# Design review: a minibinder for RimI

The target is the ribosomal protein S18 acetylase RimI from Streptomycetaceae.

Target sequence: MTTTLRPVGPERREADGTRARTYTVCVNSRPVGGVELGTDRRYGPTVGRINALAIDAPDRGRGRGTVAALAAEEVLRQWGCTRVETAVPAAADHALRMAAALGYTERNRTMRLELDGSPSGARHPLPAGSTLRPLRDDEYDEWRAHEREGFIASLTSRGVPHEQALAHEAGAYAYALPDGPATPGTELLVLEHEGTVVGHLWLRTTDPGWVFSVEVLAEQRGHGHGRTLMLAAADRTRHAGARTLQLNVFAGNTPALTLYESLGFRPIDHHFHKPLL

Starting binder sequence: MKKRRLYIFLFVFRGSDEIFDRLVEYLKKNFDNDDKYKDLFIIKLDDIPIIILFVAVDKEELKKIYKILKPFLKENGIDPDDMRIIYYFFLDND

Every structure and every binding outcome below is computed from predicted models; none has been measured.

## Strand 2, the loop after it, and strand 4

The starting design is the first incumbent. The first candidate makes two swaps in the binder, L to M at position 45 and I to Q at position 48. It is inferior by the score, so the incumbent stays. In the incumbent, L45 on strand 2 lies against the target's L5, E74 and V75, and I48 in the following loop covers Q78. The candidate's model gives no trustworthy placement on the target, so the new contacts cannot be read. One plausible factor is that glutamine is more polar than isoleucine and gives up greasy surface at position 48, but the two swaps are not separated here.

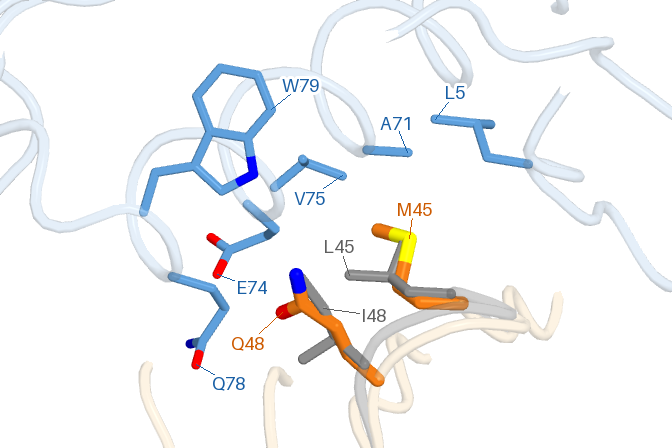
L to M at position 45 and I to Q at position 48, with the old side chains in gray, the new ones in orange and target residues including L5, E74, V75 and Q78 in blue. In every panel, a dashed line is a polar contact in that particular model; only those that persist from model to model count as bonds in the text.

Next come D to E at position 47 and Y to L at position 88, again on the starting design. Together they are expected to reduce affinity, and the incumbent is kept. D47, in the loop after strand 2, forms a salt bridge with the target's R21, hydrogen-bonds to Y23 and touches P7. Y88, on strand 4, rests on L70 and L102 and hydrogen-bonds to K274. The new model is too uncertain to show what replaces these contacts. Leucine has no hydroxyl, so it cannot make the tyrosine's side-chain hydrogen bond, which may be part of the cost. Glutamate keeps the negative charge on a longer side chain, and its share of the result is unknown.

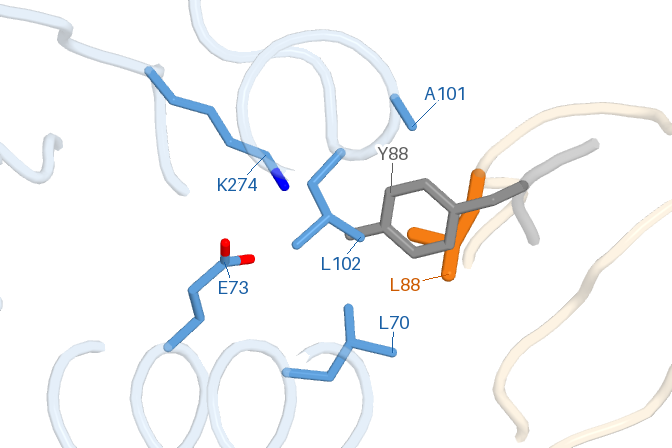
Y to L at position 88, shown with the target's L70, L102 and K274.

Another candidate brings back L to M at position 45, this time paired with F to E at position 89. Predicted affinity increases, and both swaps are carried forward. M45 still lies against L5 and V75, though the contact with E74 is no longer seen. Position 89, on strand 4, has no steady contact with the target either before or after. Methionine is also greasy and roughly leucine's size, so it plausibly suits the same patch. The contacts do not show where the gain comes from, and neither swap can be credited alone.

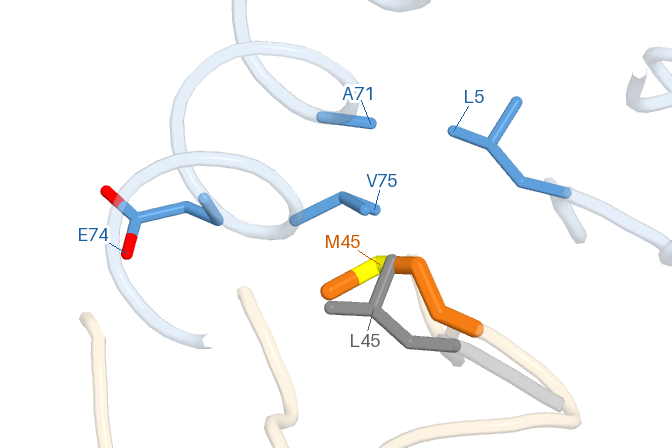
L to M at position 45, beside the target's L5, A71, E74 and V75.

## Strand 2 against the target's first strand, and R84 against its helix

On the new incumbent, one candidate combines I to S at position 43 with R to K at position 84. It is inferior by a wide margin, and neither swap is kept. I43, on strand 2, covers T3 and V67 of the target. R84, on strand 4, forms a salt bridge with E74 and also lies along R77, a neighbor of like charge. No reliable placement emerges for the candidate. Serine is smaller and more polar than isoleucine, so lost greasy contact with V67 is a reasonable suspicion. Lysine keeps the positive charge, so loss of charge at position 84 cannot be the explanation.

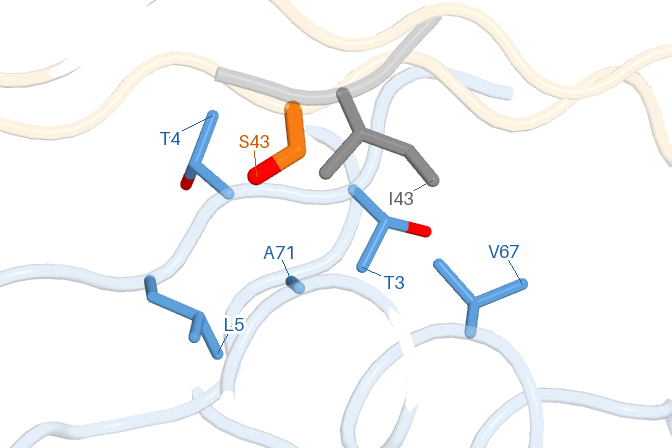
I to S at position 43, near the target's T3 and V67.

The following candidate carries F to A at position 41 and L to V at position 91. It is strongly expected to enhance affinity, and it becomes the incumbent. F41, on strand 2, sits against the target's M1, while the much smaller A41 only grazes it. Position 91, in a loop after strand 4, has no steady target contact in either version. The binder therefore gives up contact and still scores far better, which the listed contacts do not explain. The two swaps were made together, so the credit stays shared.

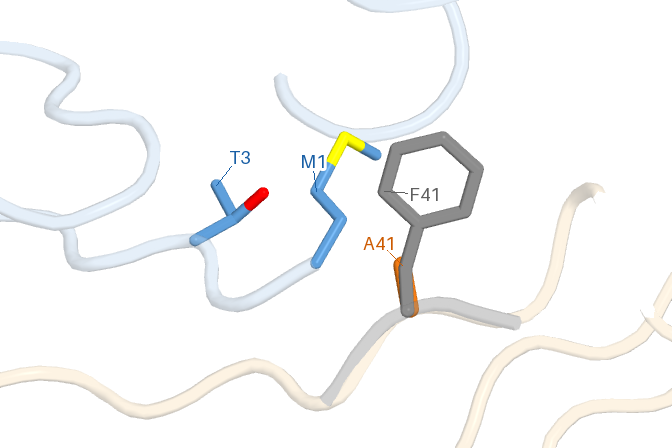
F to A at position 41, next to the target's M1 and T3.

Strand 4 is changed again with R to G at position 84 and I to L at position 86. Predicted affinity falls sharply, and the incumbent remains in place. R84 holds its salt bridge with E74 and its contact with R77, whereas I86 has no steady contact with the target. The candidate's placement cannot be trusted, so its contacts are not informative. Glycine has no side chain with which to reach E74, and that loss probably matters. Isoleucine to leucine is a mild change in chemistry, but its effect is not isolated.

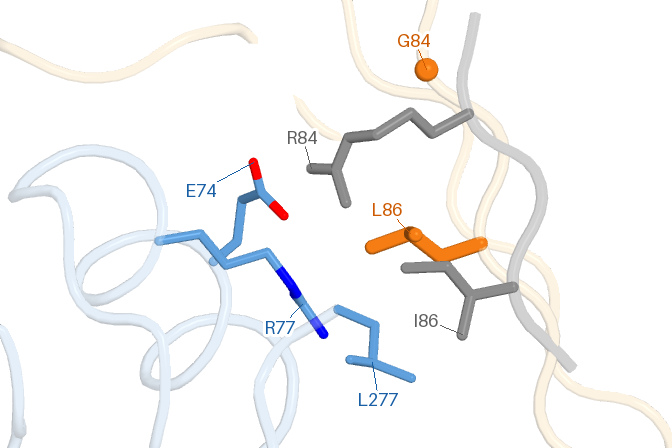
R to G at position 84 and I to L at position 86, with the target's E74, R77 and L277.

A single swap then replaces R with N at position 84. By the score this candidate is far inferior, and R84 stays. With nothing else altered, the predicted loss belongs to this position. Asparagine is polar but uncharged and shorter than arginine, so it cannot supply the salt bridge to E74. That is the likeliest reason, although the model is again too unsure to show the new arrangement.

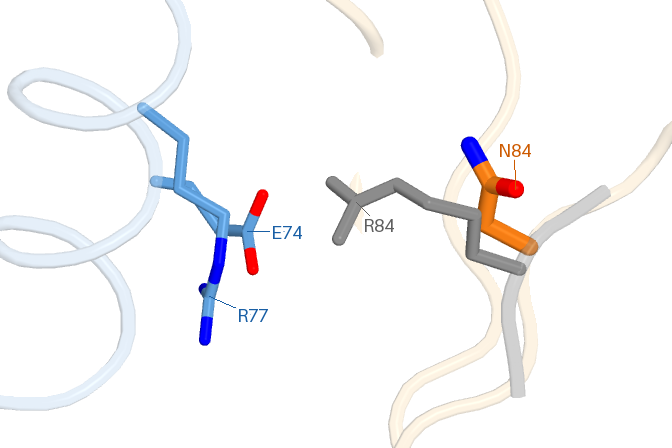
R to N at position 84, facing the target's E74 and R77.

## The loop before strand 2, and strand 4

D to N at position 39 is tested alone, in the loop leading into strand 2. It is expected to reduce affinity greatly, so the aspartate is retained. Neither residue has a steady contact with the target. The swap removes a negative charge while barely changing the size, but the contacts do not say why that should matter so much.

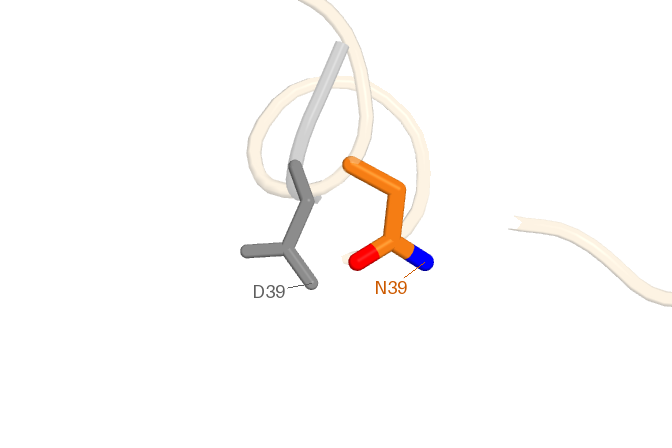
D to N at position 39, with no target residue close enough to be drawn.

One position further on, L to K at position 40 is joined by Y to L at position 88. The result is much worse by the score, and the incumbent is unchanged. L40 only brushes M1 of the target, while Y88 still has L70 and L102 beneath it and a hydrogen bond to K274. No dependable placement is found for the candidate. As before, L88 cannot replace the tyrosine's hydrogen bond, a likely contributor. The new positive charge at position 40 may also play a part, and the pair cannot be untangled.

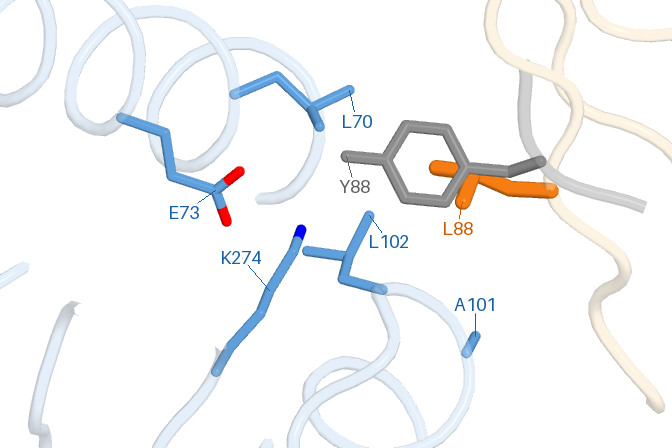
Y to L at position 88 on the current incumbent, with the target's L70, E73, A101, L102 and K274.

On strand 4, I to E at position 86 is tried as a lone swap. This candidate is superior by the score, and E86 is carried forward. I86 had no steady contact with the target, whereas E86 forms a salt bridge with R77. M45 also comes to rest against A71. Opposite charges attract, so a glutamate beside R77 is a sensible match, and it may help balance the positive R84 close by. Because the swap stands alone, the predicted gain can be assigned to it.

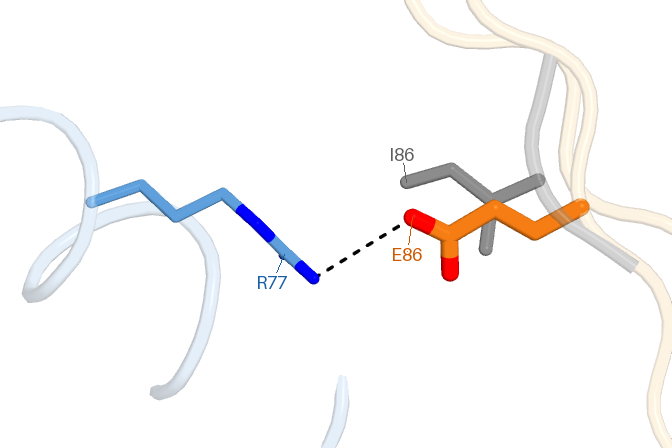
I to E at position 86, alongside the target's R77.

## Strand pairing and the helix nearby

Helix 1 and strand 2 change together in a candidate with F to L at position 20 and I to D at position 42. Predicted affinity decreases by a large amount, and both original residues stay. F20 covers the target's T2, but L20 hardly reaches it. The backbone of residue 42 bonds with M1 and T3 before the change, and with T3 and L5 after it, so the strand pairing has moved. V24 also loses T2, and D47 loses its contact with Y23. The smaller, non-aromatic leucine may explain the thinner cover over T2; which swap drives the rest is unclear.

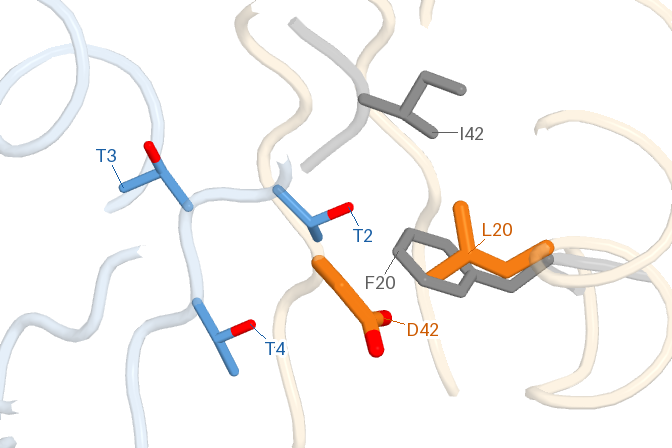
F to L at position 20 and I to D at position 42, with the old binder laid onto the new pose and the target's T2, T3 and T4 drawn.

The next pair is K to L at position 44 and D to G at position 46. The candidate is far inferior by the score, leaving the incumbent as it was. In the incumbent, the backbone of K44 bonds with T3 and L5 while its side chain lies on T4. D46 forms a salt bridge with the target's R6 and a backbone bond with L5. In the candidate, L44 has only faint contact with T3, T4 and L5, and G46 keeps just the backbone bond. V24, M45 and D47 also lose contacts, with T2, L5 and P7 respectively. Glycine cannot offer R6 a negative charge, which is one likely part of the loss.

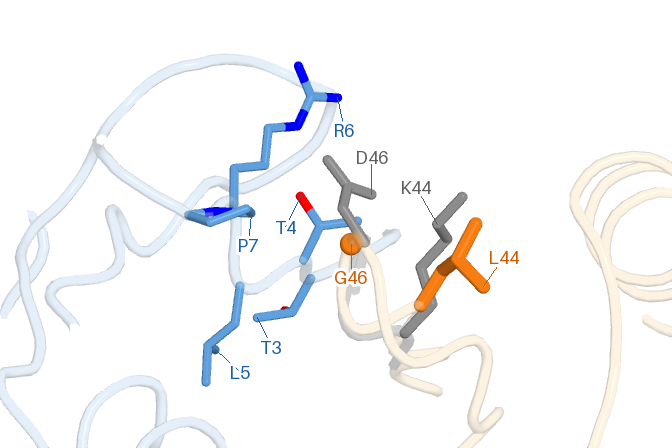
K to L at position 44 and D to G at position 46, near the target's T3, T4, L5 and R6.

## Strands 1 and 3 over the helix, and the strand 2 edge

L to F at position 10 and I to V at position 52 alter two strands at once. The pair is expected to reduce affinity severely, and neither swap is adopted. L10 sits on the target's L70 and I52 on E74. Afterward F10 lies on E74 instead, V52 has no steady contact, and the whole binder shifts. I8 takes up L70, and L40 and A41 gain contacts with T3, but F20 and V24 both lose T2 and I42 loses its backbone bond with M1. Phenylalanine is bulkier than leucine and valine smaller than isoleucine, so a poorer fit is plausible, though not traceable to one of them.

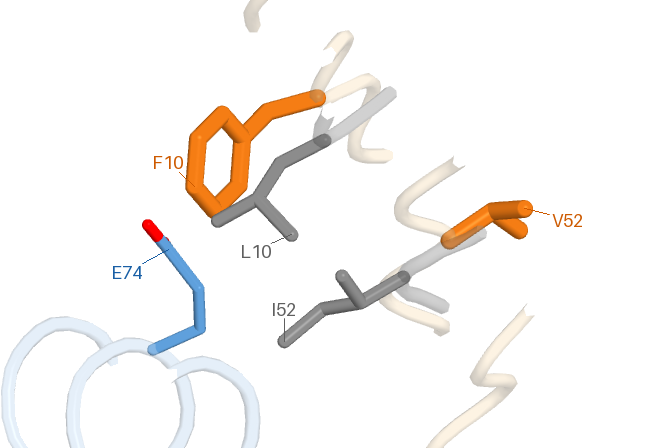
L to F at position 10 and I to V at position 52, with the old binder laid onto the new pose and the target's E74 drawn.

I to S at position 43 returns, now with D to Y at position 46. The score drops heavily, and the incumbent holds. The side chain of S43 hydrogen-bonds to the backbone of T3, but the contact with V67 is gone. Y46 touches T4 and R6 and hydrogen-bonds to R6, yet it lacks aspartate's charge, so the salt bridge disappears. The backbone bonds of K44 with T3 and L5 are lost too. New contacts from I42 to T2 and I52 to A71 do not make up for this in the prediction. Lost charge pairing and lost greasy contact may both contribute.

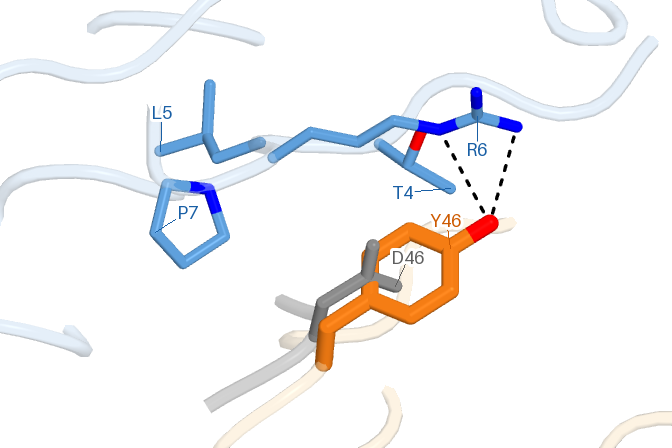
D to Y at position 46, with the target's T4, L5, R6 and P7.

## The design that stands

The best design overall is the one carrying M45, E89, A41, V91 and E86. It is predicted to bind far better than the starting design, and its modelled interface is confident.

Final binder sequence: MKKRRLYIFLFVFRGSDEIFDRLVEYLKKNFDNDDKYKDLAIIKMDDIPIIILFVAVDKEELKKIYKILKPFLKENGIDPDDMRIEYYEFVDND

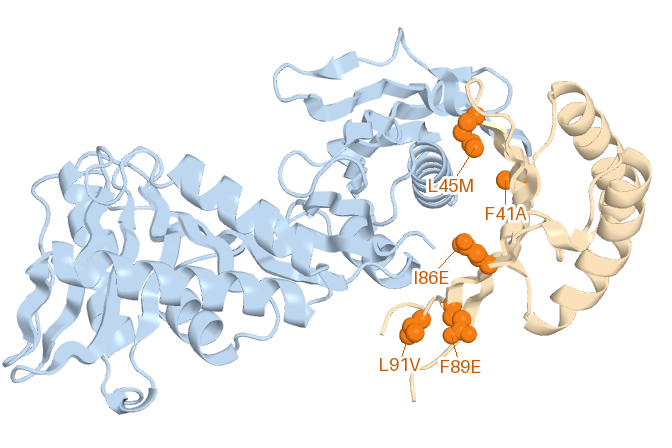
The whole final complex, with the target in pale blue, the binder in pale orange and the side chains that differ from the start as orange spheres.

## What this target wants from a binder

The predictions favor a strand that pairs with the target's first strand, with the backbones of I42, K44 and D46 bonding along M1, T3 and L5. Changes at these three positions always came in pairs and always scored far worse, so the region looks sensitive even though no single swap is proven harmful.

Over the target's helix, greasy side chains are favored: L10 on L70, I43 and F54 on V67, and M45 among L5, A71 and V75. Serine at position 43 did badly with two different partners. Methionine at position 45 appeared in both a worse pair and a better one, so it is tolerated in the right company rather than proven helpful. Aromatic Y88, which also hydrogen-bonds to K274, is worth keeping, since leucine there failed in two pairs.

Charge should be matched residue by residue. The clearest evidence is at positions 84 and 86: arginine facing E74 is favored over asparagine, and glutamate facing R77 over isoleucine, each tested alone. Negative residues also suit R6 and R21, met by D46 and D47, though the swaps there were never isolated.

Contact is not the whole story. D39 touches nothing on the target, yet changing it alone is predicted to be costly, while trimming F41 to alanine belonged to a pair with a large predicted gain. The predictions favor leaving D39 alone, avoiding uncharged replacements at R84, and not assuming that more contact means better binding.